Point mutations in a minibinder against a Sphingomonas peptidase A2 domain-containing protein

The target was a peptidase A2 domain-containing protein from Sphingomonas, possibly just one domain of it: MSRTIEWRHDGSRLVVPVIVYPPLTGTRFEGVAGSALIDTGSTTTGVTAKIGQKLGLQSVGKRLISTVGGEKHIDRYIFRIGLDGRAADHDPPTFPYIFEDVVGFELLDSFSFDVLLGMDILRQCELLIAPGNRCRLTFGG

The starting binder was a 72-residue miniprotein: SIMTQDELVERLRATDDPEEIRAISERFLNEHGQARESVVKIFLEFLEKVIGPEKVKKYGLEDYLLDFAARQ

In silico complex, binder last:
Amino acid sequence: MSRTIEWRHDGSRLVVPVIVYPPLTGTRFEGVAGSALIDTGSTTTGVTAKIGQKLGLQSVGKRLISTVGGEKHIDRYIFRIGLDGRAADHDPPTFPYIFEDVVGFELLDSFSFDVLLGMDILRQCELLIAPGNRCRLTFGG
Amino acid sequence: SIMTQDELVERLRATDDPEEIRAISERFLNEHGQARESVVKIFLEFLEKVIGPEKVKKYGLEDYLLDFAARQ
Repeated sequence: MSRTIEWRHDGSRLVVPVIVYPPLTGTRFEGVAGSALIDTGSTTTGVTAKIGQKLGLQSVGKRLISTVGGEKHIDRYIFRIGLDGRAADHDPPTFPYIFEDVVGFELLDSFSFDVLLGMDILRQCELLIAPGNRCRLTFGG
Repeated sequence: SIMTQDELVERLRATDDPEEIRAISERFLNEHGQARESVVKIFLEFLEKVIGPEKVKKYGLEDYLLDFAARQ
């Protein structure tokens, strides 16, 4: 009982399509499609402010971080991540595998992708990186 | 074998029998470990796109699948 996505990476970064959903609350469950960087060096997943605004995500708290310019507070959100799915207007329709109750941080920099997939999700997966820029992500097992 | 997303859409489009639609939906959600209320709500939006909101309402699929998820 598992789902697998296979692709070839660009030579340096592992990027997969994702769909971001708001938490269970709210009147609409349509997600926002985006790109996600797989990052085994991050303990938690993050989303850009742009995605958070599109979904109307509400901060569930702030985390204090230290920067060169001093202390800074960043927002945290609850959301869901779908893997192996397409945008809502795709034909045929798809139904992604959904990771629920992700508590993630706001990506403050001009992050090149929409999502950073951290170890909170990746530890639930099997990740293969192989010669020829081949990679595979398996989940749901 | 596990029902793929393409097979799911194909099977849902090939039938107008509410009992078959329910069985196909339950099988897919179970095989993919996604038979939970929060996920079923997204699945219902998917069903509306595949078979139309008219049939989802007519066949009582919302109440049925939410009850199915609650029993899991």

Every structure and every effect on binding described here was predicted by computation, not measured.

1. Gly33→Ile put a branched side chain on a binder loop residue that had no steady contact with the target. All told, the variant was predicted to bind far more weakly than the starting design, which remained the reference. It could not be placed on the target with confidence. Glycine allows backbone angles that isoleucine resists, so the loop may have needed that freedom.

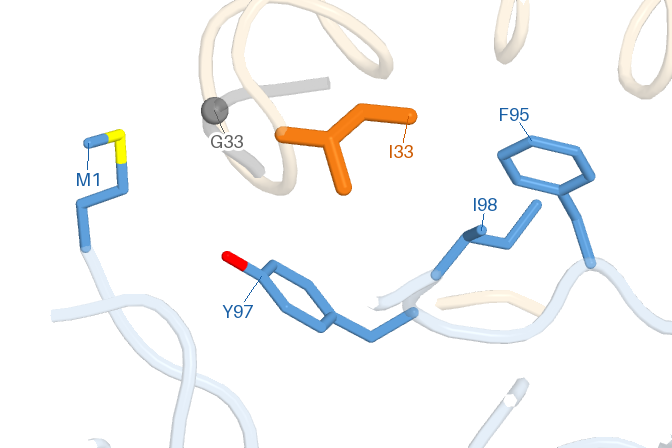
Binder Gly33→Ile overlaid on the reference pose, with the old residue gray, the new one orange, and target Met1, Phe95, Tyr97 and Ile98 blue. Only one of the repeated predictions is pictured each time, with dashes for its possible hydrogen bonds; some don't hold up in repeat predictions, and the text doesn't count them.

2. Ile42→Ala shortened a side chain in the binder's third helix that lay against target Tyr21, Phe29, Arg80, Phe95 and Ile98. The modelled variant bound less tightly than the reference. Alanine reached only Phe95, and binder Gln5 also lost a hydrogen bond to target Asp84. A methyl group probably covered too little of this largely hydrophobic patch.

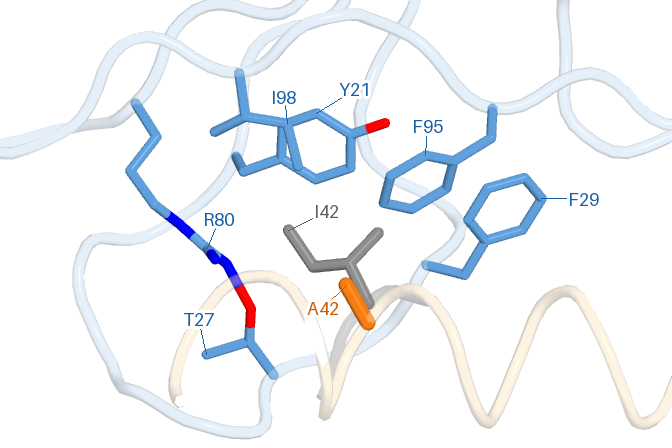
Binder Ile42→Ala with target Tyr21, Phe29, Arg80, Phe95 and Ile98.

3. Arg36→Val replaced a binder loop residue that formed a salt bridge with target Glu100. If tested, this variant would be expected to come out behind the reference. Valine only grazed Glu100, and a new contact between binder Val9 and target Pro92 apparently did not make up for the missing charge pair.

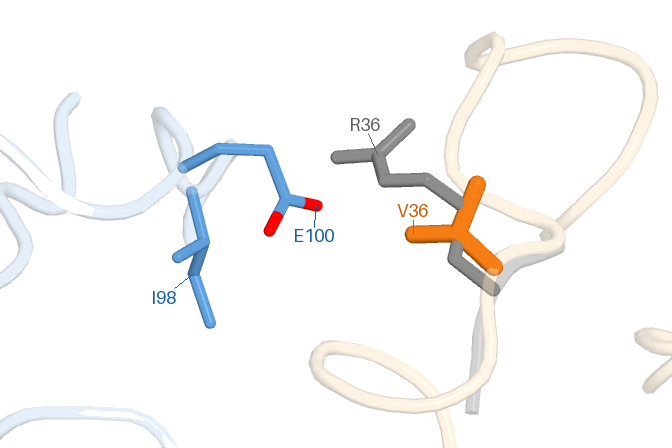
Binder Arg36→Val with target Ile98 and Glu100.

4. His32→Tyr enlarged a ring in the binder's second helix that rested on target Arg3. For this mutation, predicted binding was lower. Tyrosine kept Arg3 and also reached target Met1 and Tyr97, while binder Val9 picked up target Pro92. The broader contact brought no benefit and did not explain the loss.

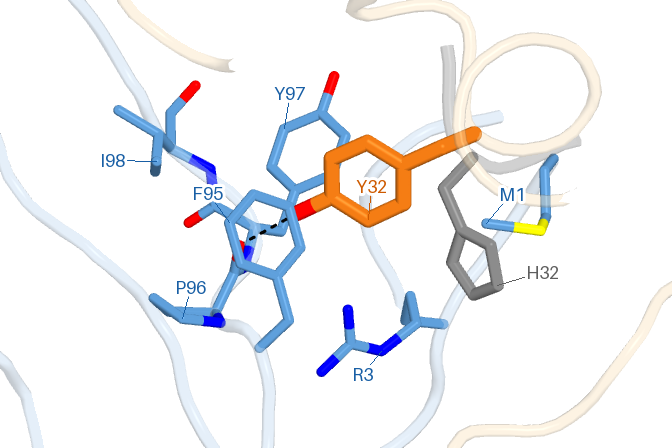
Binder His32→Tyr with target Met1, Arg3 and Tyr97.

5. Phe43→Ser exchanged a ring in the binder's third helix, in contact with target Phe95, for a small polar group. Overall, the variant was computed to bind far more weakly, and no reliable bound arrangement emerged. Removing the ring probably stripped hydrophobic cover from Phe95 and may also have loosened the binder's own packing.

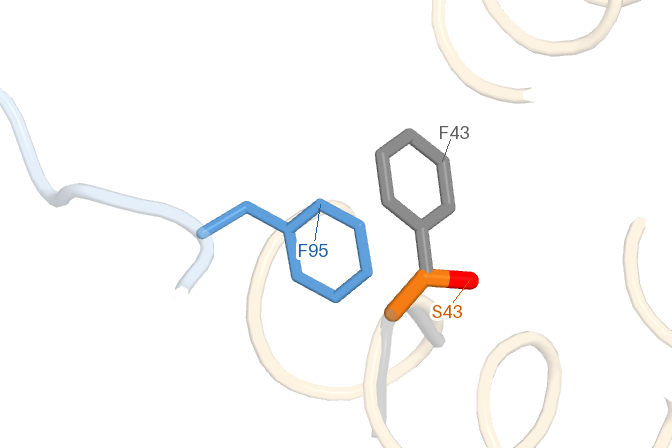
Binder Phe43→Ser with target Phe95.

6. Phe43→Val put a small hydrophobic side chain at the same binder position, opposite target Phe95. This variant was predicted to hold the target far less tightly than the reference, and its placement was again uncertain. Hydrophobicity alone seemed insufficient, perhaps because valine is much shorter than phenylalanine and less comfortable in a helix.

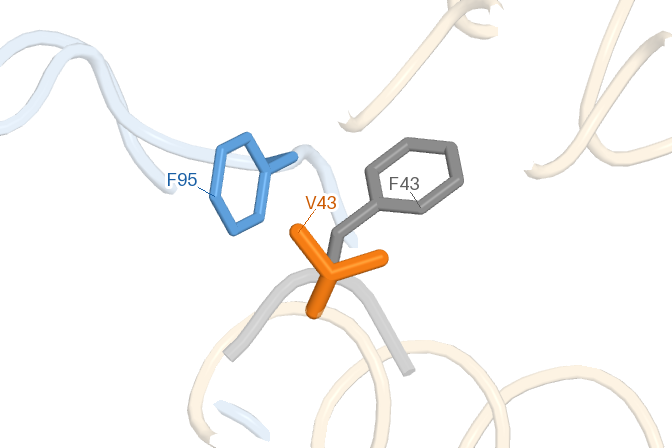
Binder Phe43→Val with target Phe95.

7. Phe28→Leu changed another binder ring that touched target Phe95, this one on the second helix. In a test, it would be expected to come out about level with the reference, and it was not kept. Leucine made no steady target contact, binder Ile2 lost target Met1, and binder Gln5 lost target Arg3 and its hydrogen bond to the Asp84 backbone. Those contacts appeared dispensable in this setting.

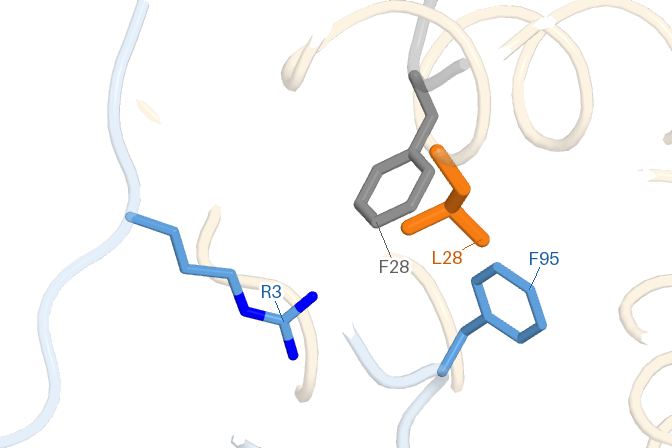
Binder Phe28→Leu with target Arg3 and Phe95.

8. Leu29→Ile moved the branch point of a side chain in the binder's second helix that only brushed target Phe95. Here, computed binding was lower. Isoleucine had no lasting target contact, although binder Arg36 gained a hydrogen bond to the backbone of target Ile98. So faint a lost contact explained little; branching next to the backbone may have disturbed the helix.

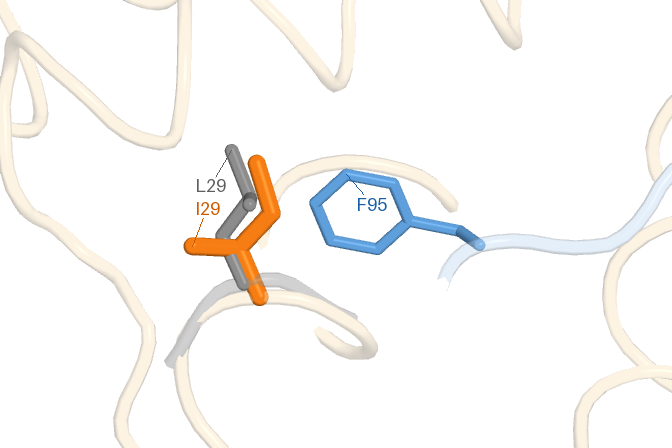
Binder Leu29→Ile with target Phe95.

9. Asp6→Glu lengthened an acidic residue in the binder's first helix that had no steady partner on the target. All told, the variant was predicted to bind no differently, and the reference stood. Glutamate found no partner either, as seemed reasonable for a small change that preserved the charge.

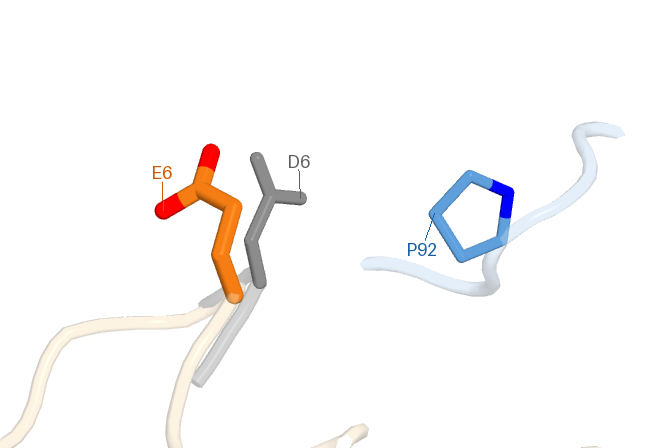
Binder Asp6→Glu with target Pro92.

10. Gln34→Val altered a binder loop residue that lay against target Tyr97 and hydrogen-bonded to the backbone of target Ile98. The modelled variant bound far less tightly than the reference, with no trustworthy position on the target. Valine has neither glutamine's reach nor its amide, so the loop probably lost an anchor on this target strand.

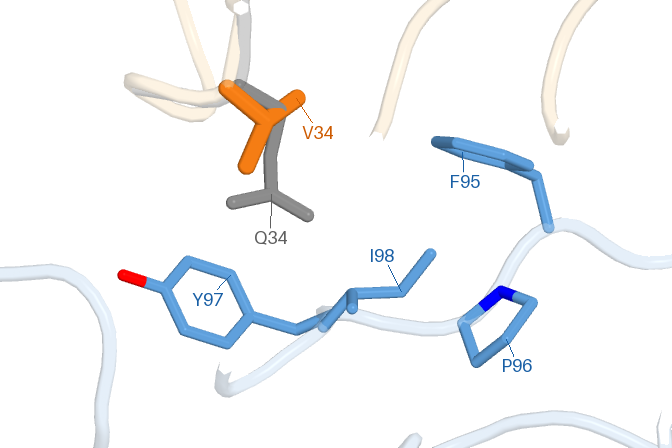
Binder Gln34→Val overlaid on the reference pose, with target Phe95, Pro96, Tyr97 and Ile98.

11. Met3→Leu changed a loop residue near the binder's N terminus that made no steady target contact. The prediction put this variant ahead, and it became the new reference. Leucine did not engage the target either, but binder Val9 now met target Pro92, and binder Arg36 added close packing to its salt bridge with target Glu100. The benefit was presumably indirect, perhaps through the seating of the first helix.

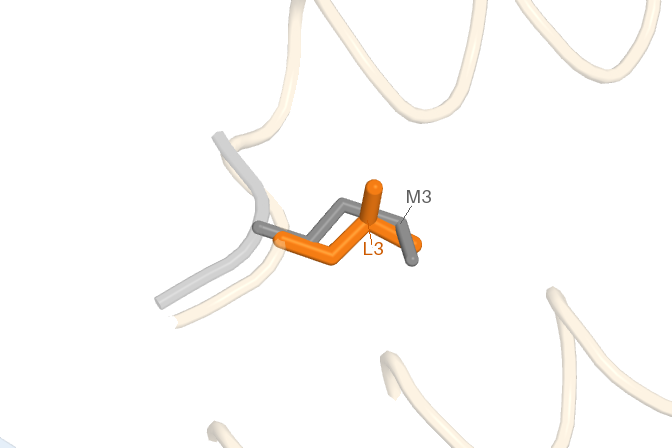
Binder Met3→Leu, with no target residue near enough to be drawn.

12. Arg36→Asp, made with Leu3 in place, reversed the charge of the binder residue paired with target Glu100. For this mutation, predicted binding was far lower. Aspartate made no steady target contact, binder Val9 lost target Pro92, and the backbone of binder Ser38 lost its hydrogen bond to target Arg80. As with valine, the salt bridge was gone, and repulsion from Glu100 probably added to the cost.

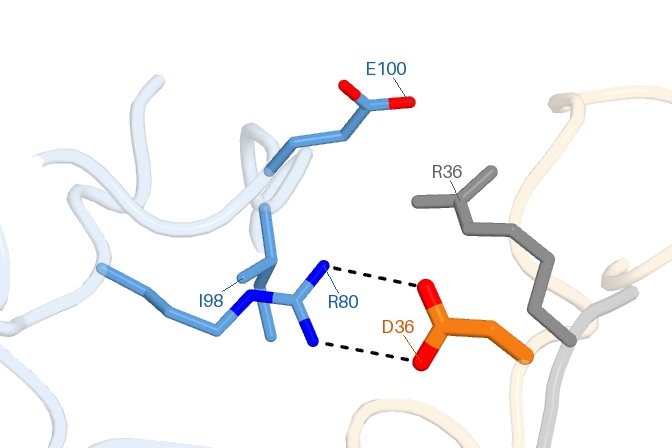
Binder Arg36→Asp with target Arg80, Ile98 and Glu100.

13. His32→Tyr came up again in the Leu3 reference, where the binder's histidine both touched and hydrogen-bonded to target Arg3. On balance, the variant was computed to bind far more weakly. Tyrosine stayed against Arg3 without the hydrogen bond, while binder Ser38 and Val50 gained target Leu24 and Pro93, respectively. Both tyrosine results suggested that the smaller imidazole suited this spot, and the lost bond may explain the steeper fall here.

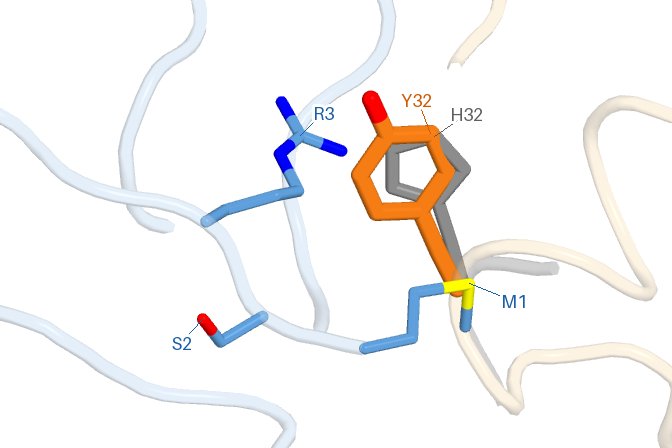
Binder His32→Tyr with target Met1, Ser2 and Arg3.

14. Glu31→Thr removed a charge from the binder's second helix, at a residue that scarcely reached target Met1. The variant was predicted to bind far less tightly than the reference. Threonine touched Met1 just as lightly, but target Arg3 lost its contact with binder Gln5 and its hydrogen bond to binder His32, among other shifts. Threonine is a poorer helix former and may have displaced its neighbours.

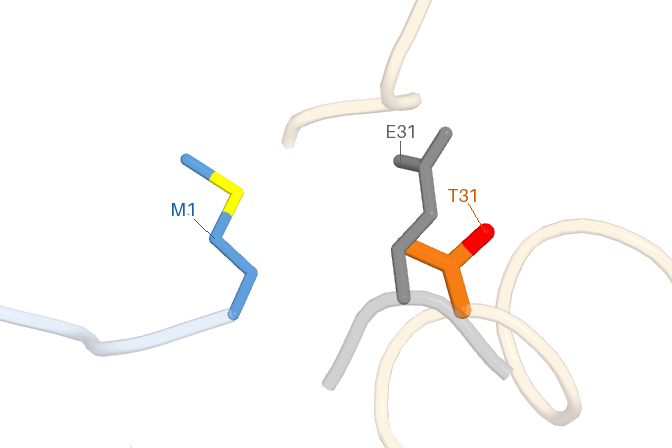
Binder Glu31→Thr with target Met1.

15. Phe43→Leu offered target Phe95 a sizeable aliphatic side chain in place of the binder's ring. If tested, it would be expected to fall far behind the reference. Leucine still touched Phe95, while binder Gln5 traded contacts with target Arg3 and the Asp84 backbone for ones with Phe95. Taken with serine and valine, this suggested that the position needed phenylalanine's full size or flat aromatic shape.

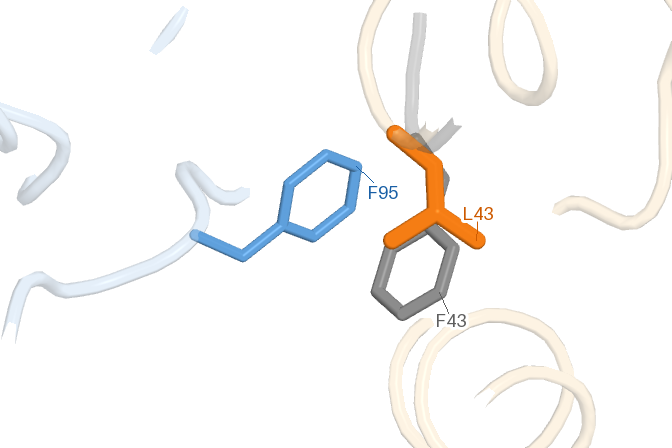
Binder Phe43→Leu with target Phe95.

16. Val9→Ile added one carbon to a side chain in the binder's first helix that sat against target Pro92. For this variant, modelled binding was far lower. Isoleucine left Pro92 and only skimmed target Pro93. Binder His32 lost its hydrogen bond to target Arg3 and binder Ile42 lost target Arg80, although binder Glu48 gained a salt bridge with target Arg28. The extra bulk may have nudged the whole binder out of position.

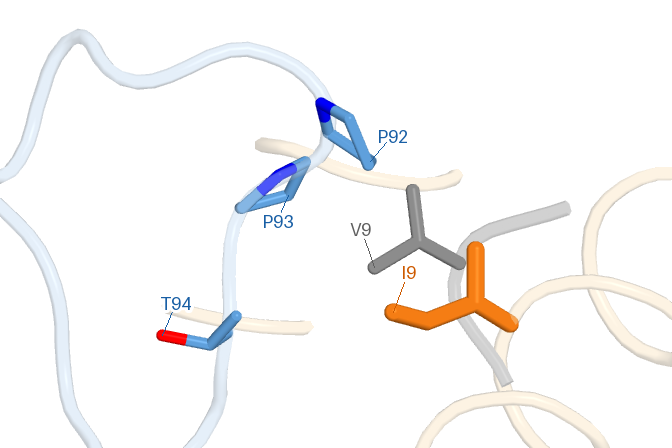
Binder Val9→Ile with target Pro92, Pro93 and Thr94.

17. Ile42→Pro placed a proline in the binder's third helix, where isoleucine contacted target Tyr21, Phe29, Arg80, Phe95 and Ile98. All told, the variant was predicted to bind more strongly, and it became the reference. Proline kept Phe29, Phe95 and Ile98, whereas alanine had kept only Phe95. Binder Gln5 and Gln34 gained hydrogen bonds to the target backbone at Phe95 and Pro96, respectively, and binder Val9 reached target Pro93. The losses included a salt bridge between binder Asp6 and target Arg86. Proline usually disrupts a helix, but this early in one it may have adjusted the backbone usefully while preserving hydrophobic contact.

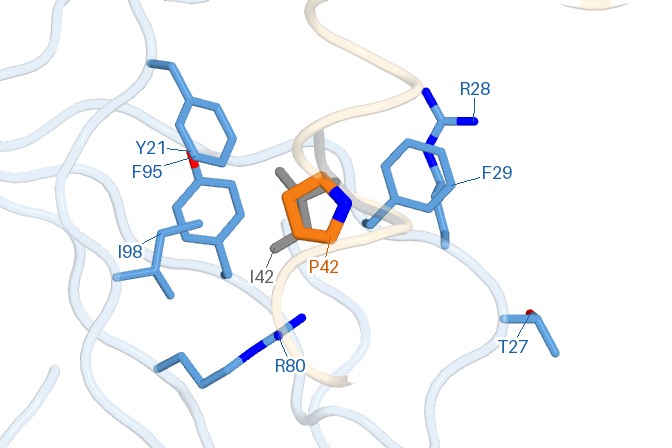
Binder Ile42→Pro with target Tyr21, Phe29, Arg80, Phe95 and Ile98.

18. Gln5→Tyr, made with Leu3 and Pro42 in place, changed a residue in the binder's first helix. The glutamine touched target Arg3 and Thr94 and hydrogen-bonded to the target's Asp84 side chain and Asp84 and Phe95 backbone. The variant was computed to bind far less tightly than the reference and had no dependable bound position. A bulky phenol probably could not reproduce the amide's network.

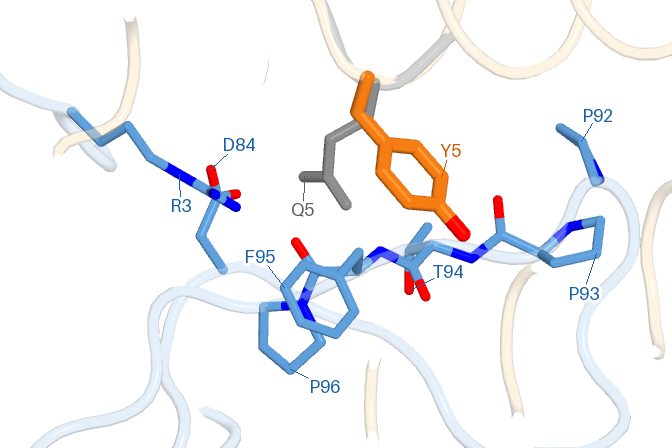
Binder Gln5→Tyr overlaid on the reference pose, with target Arg3, Asp84, Thr94 and Phe95.

19. Phe46→Tyr added a hydroxyl to a ring in the binder's third helix that lay along target Pro93, Thr94 and Phe95. The prediction placed it behind the reference. Tyrosine kept those neighbours, but binder Gln5 lost its hydrogen bonds to target Asp84, and binder Val9 lost target Pro93. Accommodating the hydroxyl may have shifted the first helix, at a cost that new packing elsewhere did not repay.

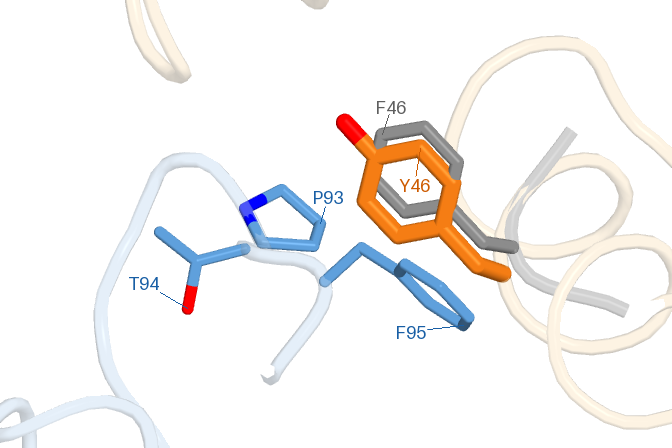
Binder Phe46→Tyr with target Pro93, Thr94 and Phe95.

The best design carried Met3→Leu and Ile42→Pro, had a confidently modelled interface, and was predicted to bind far better than the start: SILTQDELVERLRATDDPEEIRAISERFLNEHGQARESVVKPFLEFLEKVIGPEKVKKYGLEDYLLDFAARQ

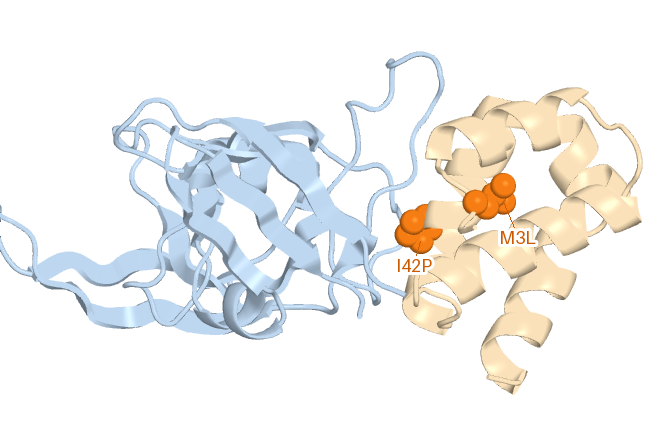
The whole final complex, with the target pale blue, the binder pale orange, and binder Leu3 and Pro42 as orange spheres.

The predictions favored a binder that covered the target's loop from Pro92 to Phe95 with closely fitted hydrophobic side chains. Binder position 43 needed phenylalanine rather than serine, valine or leucine, position 46 preferred phenylalanine to tyrosine, and position 9 preferred valine to isoleucine, whereas position 28 tolerated leucine. At binder position 42, facing target Phe29, Phe95 and Ile98, proline did best and alanine worst.

Around that patch, the predictions favored specific polar partners: binder Gln5 for target Asp84 and the Phe95 backbone, binder Gln34 for the target backbone at Pro96 and Ile98, binder His32 beside target Arg3, and a positive charge at binder position 36 opposite target Glu100. Away from direct contact, they preferred leucine at binder position 3 and glycine at 33. They argued against trading the binder's anchoring amides for hydrophobic or aromatic groups, placing an acid opposite target Glu100, or introducing β-branched residues at binder positions 29, 31 and 33, even though those positions made little or no contact with the target.